# Side-chain recognition between a helical minibinder and an enterococcal EIIA domain

The target is a PTS EIIA type-2 domain-containing protein from Enterococcus, and the sequence used may be just one domain of it.

Target sequence: MTAEAEKFASELFVSLDVTKENLQELYQDIGNELVGKGMVVSDYGEKLQQREANFPTGLVTNFGNVAIPHTDAKYVKKPFVYAIRLTDEVITKRMDQPEIEIPVKLLFVLGFTKSEYQLVLLTKMMQALNNESISNQFQQVDSPERFKEVLKEQL

Starting binder, 93 residues: DPEEELQEEIEEEIQEVFPKVLKALAIIKRLQDIYLELAESGEPGAERKMRRVAAAIKRTIRLYRRLAREYFALRRELAEVRAIRARKAAARS

This is the structural model for those sequences.
């Protein structure tokens, strides 16, 4: 990862083939893990769930549905991207049409420490998610290390 | 080659539209942060300000949706043209 990328994504975390019944369970577990790693403030999981409930982040792309849940920068101590691939689809809502439910298996929790890094990170993610080869790799790679390598190259 | 010219035109259109998509998205996310700050503040008049911010979010989401539709359509067209070019190149070899 380049020195520039470390400003907006200094840590990359990957959990593959995770089983969760719903997004609330997932965000609680991820929040607890990130607190334990010193990446976020103590109530991050609650803030993540609350923001997603008010402003869903589901995206329909040409290569599959994804979610990009995140919080305001003030809840993040160190910049990160946490990628999760689920075994089974869970239901979320579309960002641009919150009345529409969509199934997702792939999520990228974005942790930025400054508002100006949000645009850079979103640009990188949108470019990656609109690349067929990259999207296929995110869906198909069989190790967290391989996933992280692919993700790191995009950032 | 007509497919090469078409690909270049699509690529140029993508370069013009994509920054607008991202700018609209950034505005939406900033407005959402403001909305949540107001909700947590407990200030007198916060509810009225939240309604105004929510209206701005809706307007900006409508803009984002138009731009995103154009962007994703261009990306599909690009993929199709690239596929046609690849098939023609393979047939010549």
């Amino acid at each position: 990862m380049t020195a520039e990328a470390e400003k907006f994504a200094s840590e990359l975390f990957v959990s593959l083939d995770v089983t969760k019944e719903n997004l609330q369970e997932l965000y609680q577990d991820i929040g607890n893990e990130l607190v334990g790693k010193g990446m976020v403030v103590s109530d991050y999981g609650e803030k993540l769930q609350q923001r997603e409930a008010n402003f869903p982040t589901g995206l329909v792309t040409n290569f599959g549905n994804v979610a990009i849940p995140h919080t305001d920068a003030k809840y993040v101590k160190k910049p990160f991207v946490y990628a999760i691939r689920l075994t089974d689809e869970v239901i979320t809502k579309r960002m641009d049409q919150p009345e529409i439910e969509i199934p997702v298996k792939l999520l990228f929790v974005l942790g930025f420490t400054k508002s100006e890094y949000q645009l850079v990170l979103l640009t990188k993610m949108m470019q990656a998610l609109n690349n067929e080869s990259i999207s296929n790799q995110f869906q198909q790679v069989d190790s967290p290390e391989r996933f992280k390598e692919v993700l790191k190259e995009q950032l | 080659d007509p497919e090469e010219e078409l690909q270049e035109e699509i690529e140029e259109e993508i370069q013009e539209v994509f920054p607008k998509v991202l700018k609209a998205l950034a505005i939406i996310k900033r407005l959402q942060d403001i909305y949540l700050e107001l909700a947590e503040s407990g200030e007198p008049g916060a509810e009225r300000k939240m309604r105004r911010v929510a209206a701005a979010i809706k307007r900006t989401i409508r803009l984002y949706r138009r731009l995103a539709r154009e962007y994703f359509a261009l990306r599909r067209e690009l993929a199709e043209v690239r596929a046609i070019r690849a098939r023609k190149a393979a047939a010549r070899s």

The target's site combines helices, a strand and loops. One helix presents Gln118, Leu119, Leu122, Thr123, Met126, Gln127 and Asn130, and another presents Arg51 and Asn54. The strand supplies Leu59 and Val60, while the loops include Phe55, Asn62, His70 and the stretch from Arg94 to Pro98. The binder met this surface with two helices.

All structures and binding outcomes described here came from computation, not experiment. Each mutant was made from the best design so far, called the template, and compared with it.

## L22N and Q32F

The interaction made by the L22N/Q32F mutant was predicted to be far weaker than the template's. Both positions lie in the binder's first helix, where Leu22 had rested on target Thr123, and Gln32 had hydrogen-bonded to target Arg51 and touched Phe55. The mutant docked differently, with Asn22 against target Pro98 and Phe32 against Leu122, Thr123 and Met126. Losing both a nonpolar contact and a hydrogen bond may have undermined the original arrangement.

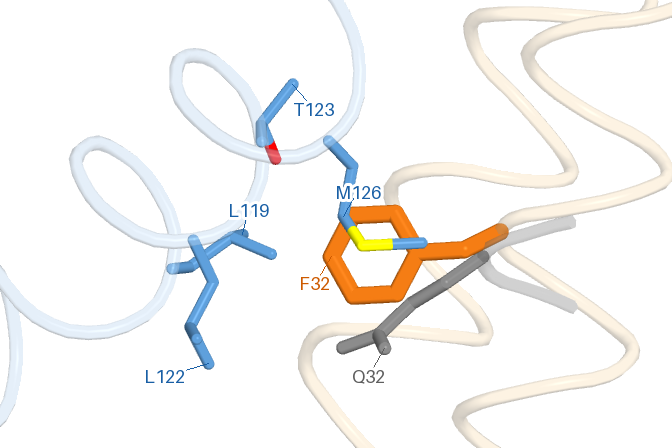
Q32F near target Leu119, Leu122, Thr123 and Met126, with the old binder laid onto the new pose, the old side chain gray, the new one orange and target residues blue. These views use one predicted model apiece and draw its polar contacts as dashes; the text follows the consensus of the predictions, so the two can differ.

## K29N and Q32E

For predicted binding, K29N with Q32E was neutral, and the starting design remained the template. In the first helix, Lys29 had lain against target His70 and Gln118. Asn29 kept Gln118 and hydrogen-bonded to His70 and, through a backbone group, to Arg51. Glu32 turned the hydrogen bond with target Arg51 into a salt bridge. Such polar pairings compete with water, which may explain why they added nothing overall.

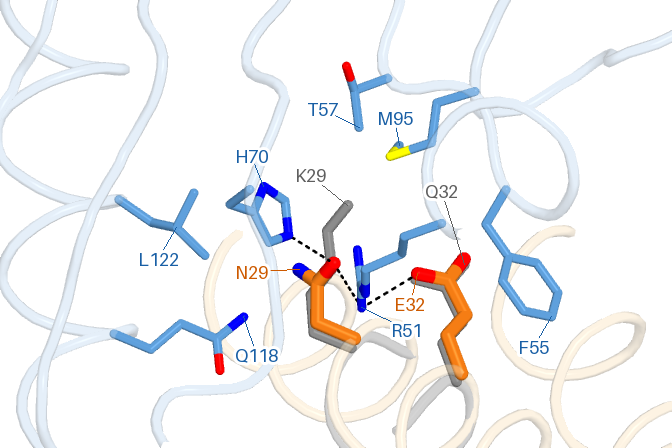
K29N and Q32E near target Arg51, Phe55, His70 and Gln118.

## L25M, D33S and R65Y

With L25M, D33S and R65Y in place, predicted binding fell steeply. The mutant could not be placed reliably, so only the former contacts are informative. Leu25 had touched target Met95 and Leu122, and Asp33 had paired with target Arg51. From the second helix, Arg65 had hydrogen-bonded to the backbone of target Asp96. Serine lacks the charge for that salt bridge, and tyrosine is a poor mimic of arginine, but no edit could be singled out.

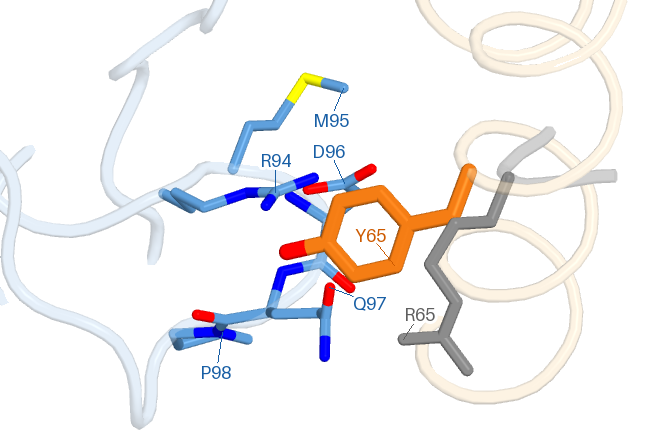
R65Y near target Met95, Asp96 and Gln97, with the mutant laid onto the template's pose.

## L22N, E40D and Y64D

Computed binding after L22N, E40D and Y64D was greatly reduced, and no dependable pose emerged. Leu22 had covered target Thr123, Glu40 had formed a salt bridge with target Lys47, and Tyr64, in the second helix, had lain on target Met95 and Asp96. Aspartate at 64 would put a negative charge beside that acidic residue, one plausible cause among several.

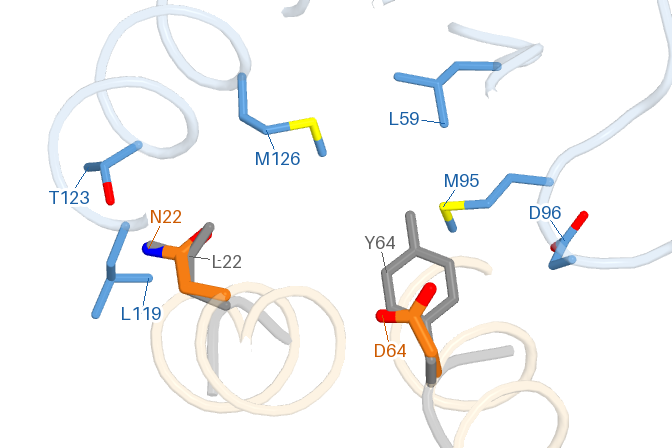
L22N and Y64D near target Thr123, Met95 and Asp96, with the mutant laid onto the template's pose.

## L22A, Y71V and R75S

The L22A/Y71V/R75S mutant roughly kept the template's predicted strength and did not replace it. Ala22 still reached target Thr123. In the second helix, Val71 only grazed target Asn130, where tyrosine had packed, and Ser75 exchanged arginine's hydrogen bond to the Asn130 backbone for one to target Asn62. Bulk at these positions seemed dispensable.

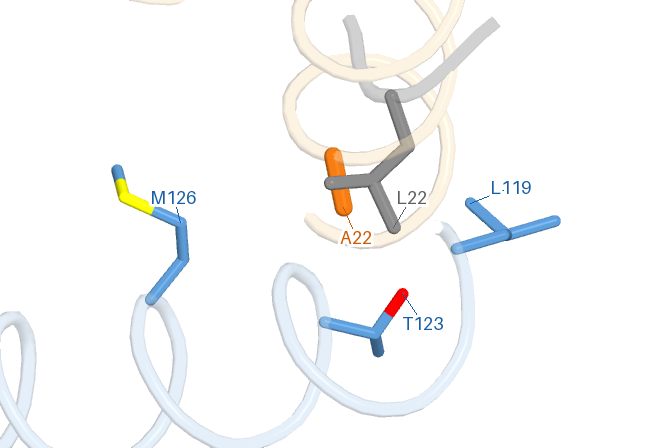
L22A beside target Leu119, Thr123 and Met126.

## A26K, D33W and Y64V

A26K, D33W and Y64V together were highly detrimental to predicted binding, leaving the pose uncertain. Ala26 of the first helix had skimmed target Leu119, an unpromising neighbour for a charged lysine. Tryptophan could not reproduce Asp33's salt bridge to target Arg51, and valine offered less surface than Tyr64 had laid on target Met95 and Asp96. Any of these could have contributed.

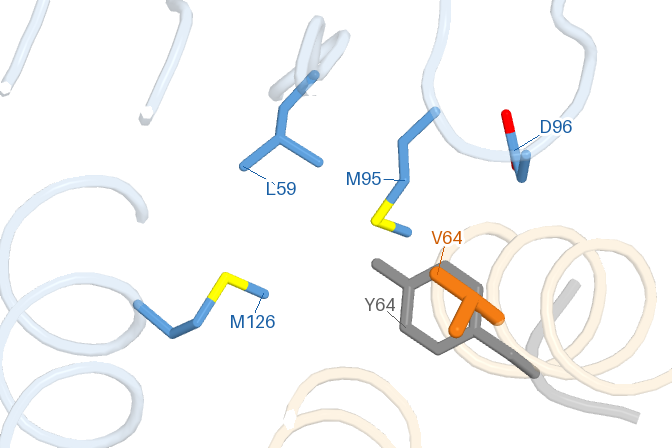
Y64V near target Leu59, Met95, Asp96 and Met126, with the mutant laid onto the template's pose.

## F18L, L22R and Y64F

With F18L, L22R and Y64F in place, modelled binding dropped sharply. In the first helix, Phe18 had rested on target Met126 and Gln127, whereas Leu18 and Arg22 only brushed the target helix around Thr123. Phe64, lacking tyrosine's hydroxyl, moved from target Met95 and Asp96 to Met126. The binder shifted and Asp33 lost target Arg51, suggesting that the changes disturbed the fit well beyond their own sites.

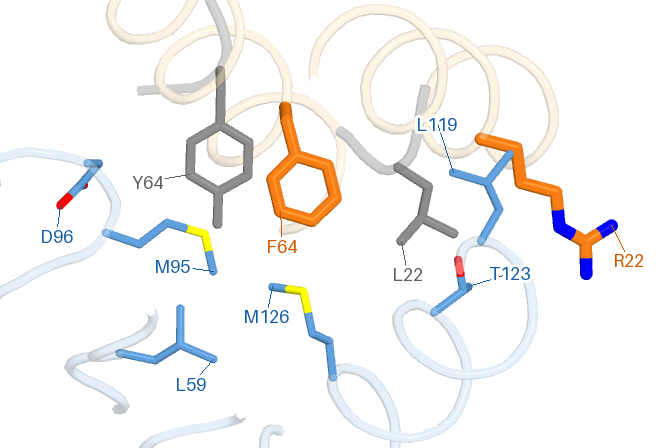
Y64F and L22R near target Met95, Asp96, Leu119, Thr123 and Met126.

## K29H, F72D and R75W

Predicted binding after K29H, F72D and R75W was essentially unchanged, and the edits were not kept. His29 stayed against target His70 and made a backbone hydrogen bond to Arg51. In the second helix, replacing Phe72 with aspartate gave up packing on target Asn130 and a backbone hydrogen bond to Asn62. Trp75 lost its bond to Asn130 but covered target Asn62 and Phe63, perhaps compensating.

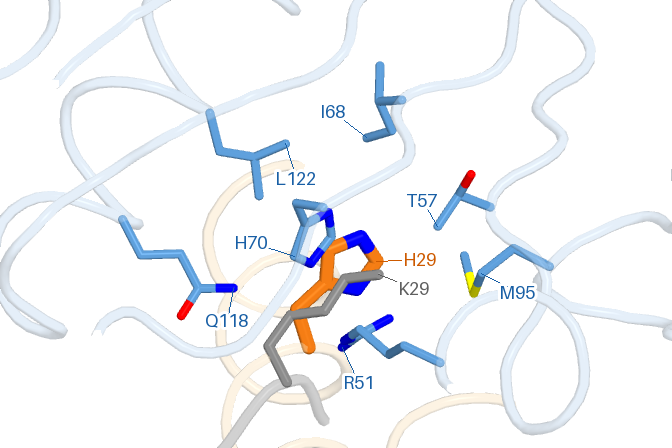
K29H near target Arg51, His70 and Gln118.

## L25F, K29F and A68K

The L25F/K29F/A68K mutant gained predicted strength and became the template. Phe25 kept leucine's contacts with target Met95 and Leu122 and extended to Leu59, Ile68 and Met126. One turn along, Phe29 lay against target Ile68, His70, Met95 and Leu122. In the second helix, Lys68 hydrogen-bonded to the backbone of target Val60, where alanine had made no lasting contact.

The rings plausibly buried more of this largely nonpolar patch, though their effect was not separated from the lysine's. Meanwhile, binder Gln32 lost its hydrogen bond to target Arg51.

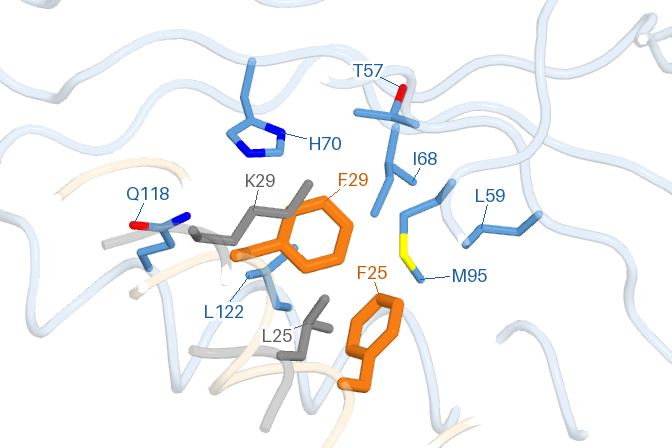
K29F and L25F among target Leu59, Ile68, His70, Met95 and Leu122.

## L22H, Q32Y and I57W

L22H, Q32Y and I57W were detrimental to predicted binding. His22 kept the contacts that leucine now made with target Met126 and Gln127. Tyr32 and, from the second helix, Trp57 both stayed on target Phe55, with Tyr32 also reaching Arg51. Binder Tyr35 lost Phe55, so the larger rings may have crowded it out, while histidine brought polarity next to a methionine.

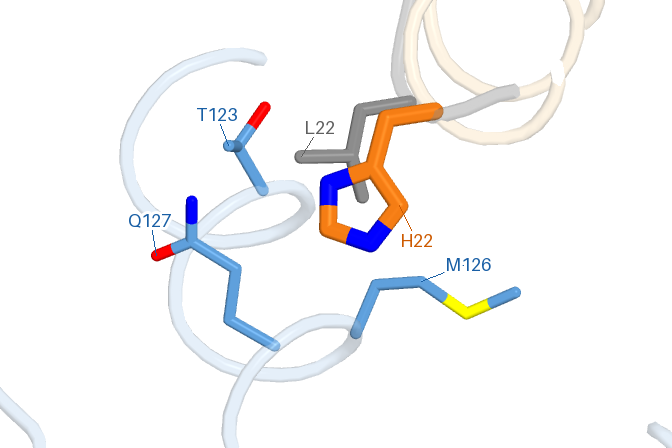
L22H beside target Thr123, Met126 and Gln127.

## F18L and L36D

With F18L and L36D in place, computed binding fell. Phe18 had packed against target Gln127 and Asn130, but the smaller leucine scarcely reached Asn130. Farther along the first helix, Asp36 formed a salt bridge to target Arg51 in place of leucine's packing on Arg51, Asn54 and Phe55. The new ion pair apparently did not repay the surface lost at the two positions.

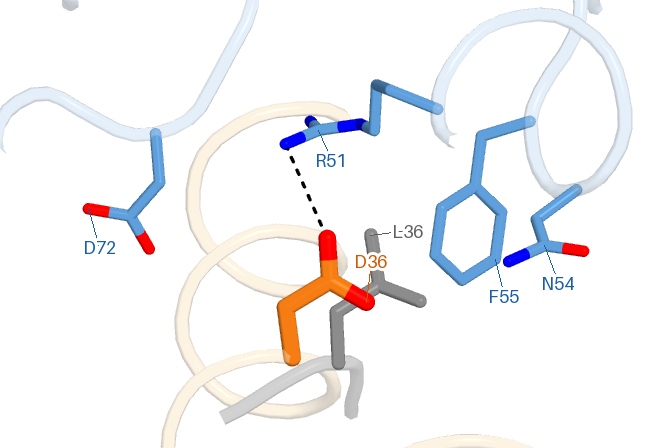
L36D near target Arg51, Asn54, Phe55 and Asp72.

## F29V and E37A

Modelled binding after F29V and E37A was about the same, so the template stood. Val29 retained target His70 and Leu122 but lost Ile68 and Met95. Ala37 removed a first-helix negative charge that had sat near target Asp72. Either relief of repulsion offset the lost packing, or the ring at 29 mattered less than its contacts implied.

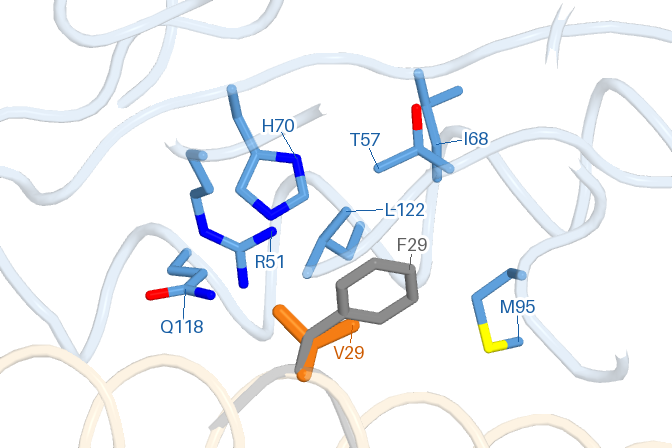
F29V near target Ile68, His70, Met95 and Leu122.

## I61R and F72M

The I61R/F72M mutant was predicted to interact more strongly, and both second-helix edits were carried forward. Ile61 had simply touched target Asp96. Arg61 kept that contact, reached Pro98 and hydrogen-bonded to the backbone of Met95. A long, positive hydrogen-bond donor suits a loop bearing an aspartate and accessible carbonyls. Met72 packed on target Thr61 and Asn62 as phenylalanine had, so the arginine was the more visible change, although it was not tested alone.

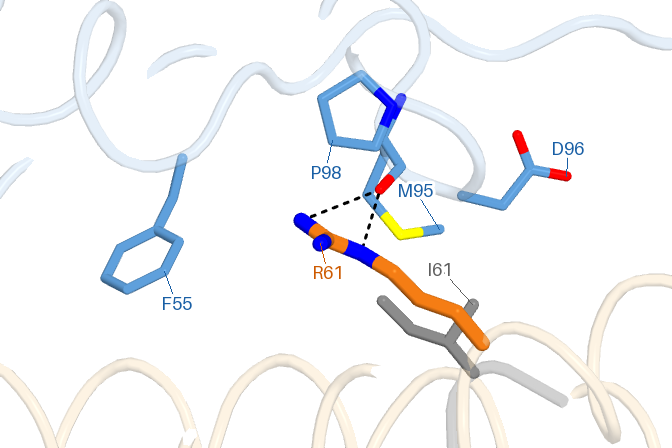
I61R beside target Phe55, Met95, Asp96 and Pro98.

## F25L, A26L and R61M

For predicted binding, F25L, A26L and R61M were jointly neutral and were not adopted. Leu25 kept only target Met95 from the ring's broad footprint. Met61 touched target Met95 and Asp96 without arginine's hydrogen bond. Leu26 added target Gln118 to alanine's contact with Leu119. That gain may have masked the losses, but the contacts alone did not explain the level result.

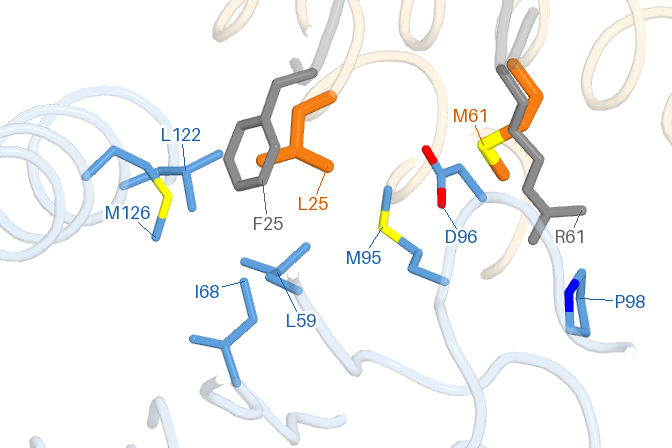
F25L and R61M near target Leu59, Ile68, Met95, Asp96 and Pro98.

## R61P and R65A

With R61P and R65A in place, predicted binding fell a long way. The arginines had hydrogen-bonded to the target backbone at Met95 and Asp96. Pro61 merely rested on Asp96, and Ala65 hardly reached it. The binder thus lost both hydrogen bonds and both positive charges at this loop, and proline may also have distorted the second helix.

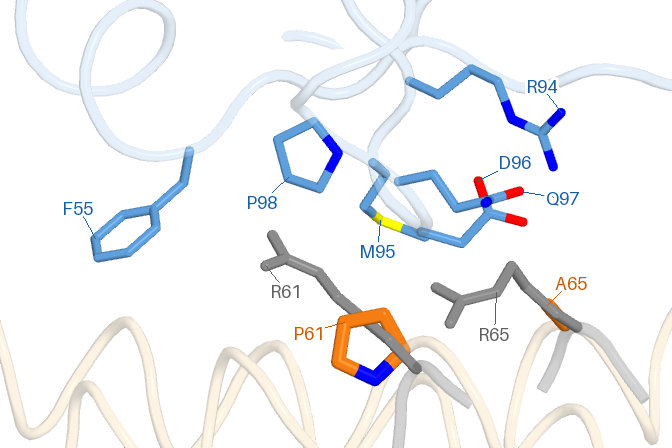
R61P and R65A beside the target loop from Arg94 to Pro98.

## Q32L, Y35L and R75Y

Computed binding after Q32L, Y35L and R75Y showed no real change, and the template was retained. Both first-helix leucines stayed on target Phe55, which seemed to accept aliphatic partners. Tyr75 kept arginine's packing on target Asn62 and Phe63 and traded the hydrogen bond to the Asn130 backbone for one to Glu132, apparently an even exchange.

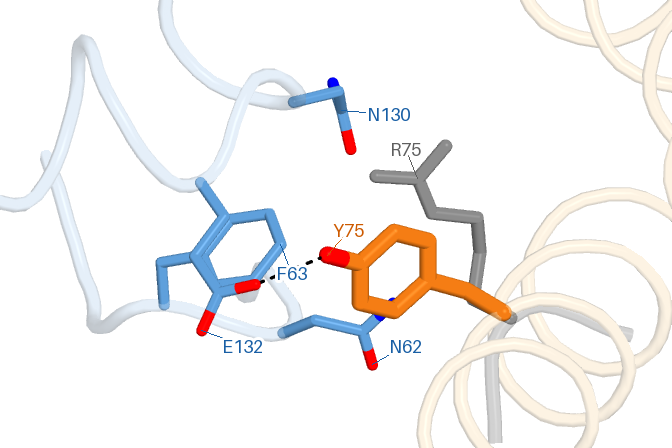
R75Y among target Asn62, Phe63, Asn130 and Glu132.

## L22Q, R61W and R75Y

The L22Q/R61W/R75Y mutant lost predicted strength against the template. Gln22 hydrogen-bonded to target Thr123 but gave up leucine's contact with Met126. Trp61 still bonded to the backbone of target Met95 but lost Pro98, and Tyr75 this time only packed on target Asn130. Binder Phe25 also withdrew from target Leu59 and Ile68, so looser central packing may have contributed.

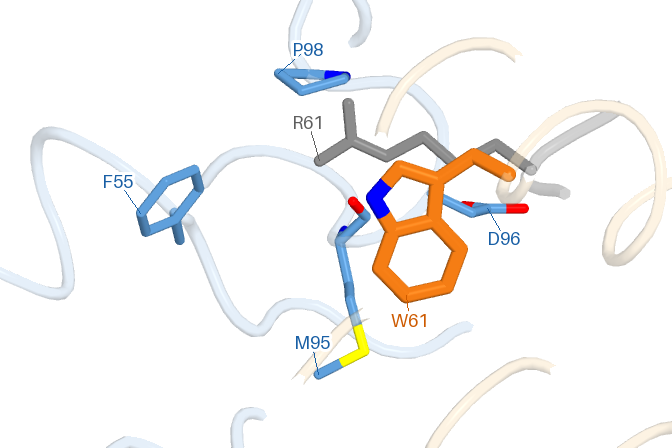
R61W beside target Phe55, Met95, Asp96 and Pro98.

## A26L, R75Q and A79R

A26L, R75Q and A79R were beneficial to predicted binding and entered the template. Leu26 extended alanine's contact with target Leu119 to Leu122, adding nonpolar surface next to Phe25, which this time was retained. Gln75 kept target Phe63 and the hydrogen bond to the Asn130 backbone while adding one to Asn62, as did binder Arg76. Arg79, farther along the second helix, only grazed target Phe63 and Glu132. Closer packing and added hydrogen bonds could both have helped.

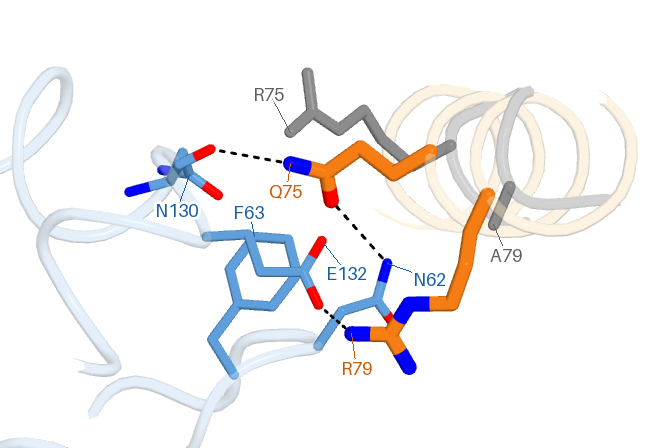
R75Q and A79R near target Asn62, Phe63, Asn130 and Glu132.

## The final design

This last mutant was the best overall, with a confidently modelled interface and predicted binding far stronger than at the start. It carried L25F, A26L, K29F, I61R, A68K, F72M, R75Q and A79R.

Final sequence: DPEEELQEEIEEEIQEVFPKVLKAFLIIFRLQDIYLELAESGEPGAERKMRRVAAAIKRTRRLYRRLKREYMALQRELREVRAIRARKAAARS

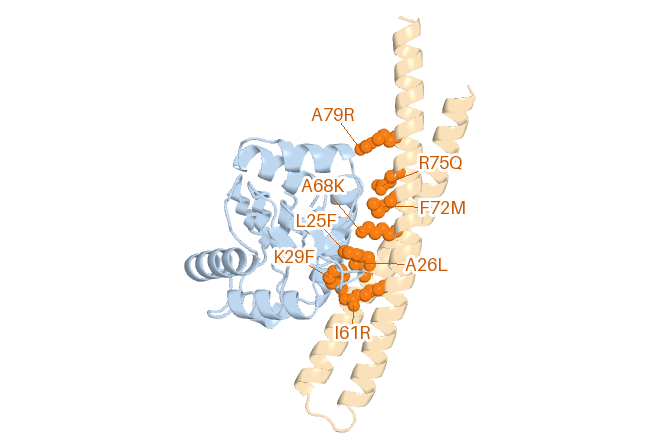
The final complex, with the target pale blue, the binder pale orange and the side chains that differ from the start as orange spheres.

## What the target wants from a binder

Because edits came in groups, these preferences are inferences. The predictions favored a nonpolar centre, with binder Phe25, Leu26 and Phe29 covering the patch around target Leu59, Met95, Leu119 and Leu122, although smaller residues at 25 and 29 were tolerated in some combinations. Alongside, they favored phenylalanine at 18 and a nonpolar residue at 22 against the target helix, leucine at 36 against target Phe55, and aspartate at 33 opposite Arg51.

On the second helix, they favored long donors that reach the target backbone: Arg61 and Arg65 at Met95 and Asp96, with Tyr64 packed beside them, and Lys68 at Val60. Positions 71, 72 and 75 were more permissive, with Met72 and Gln75 meeting target Asn62 in the best design.

Every mutant that replaced binder Phe18, Asp33, Tyr64 or Arg65 was predicted to bind more weakly. So was every one with a polar or charged residue at 22, an aromatic ring at 32, lysine at 26, aspartate at 36, or proline or tryptophan at 61. The predictions favored avoiding these changes and adding polar contacts where existing packing could be preserved.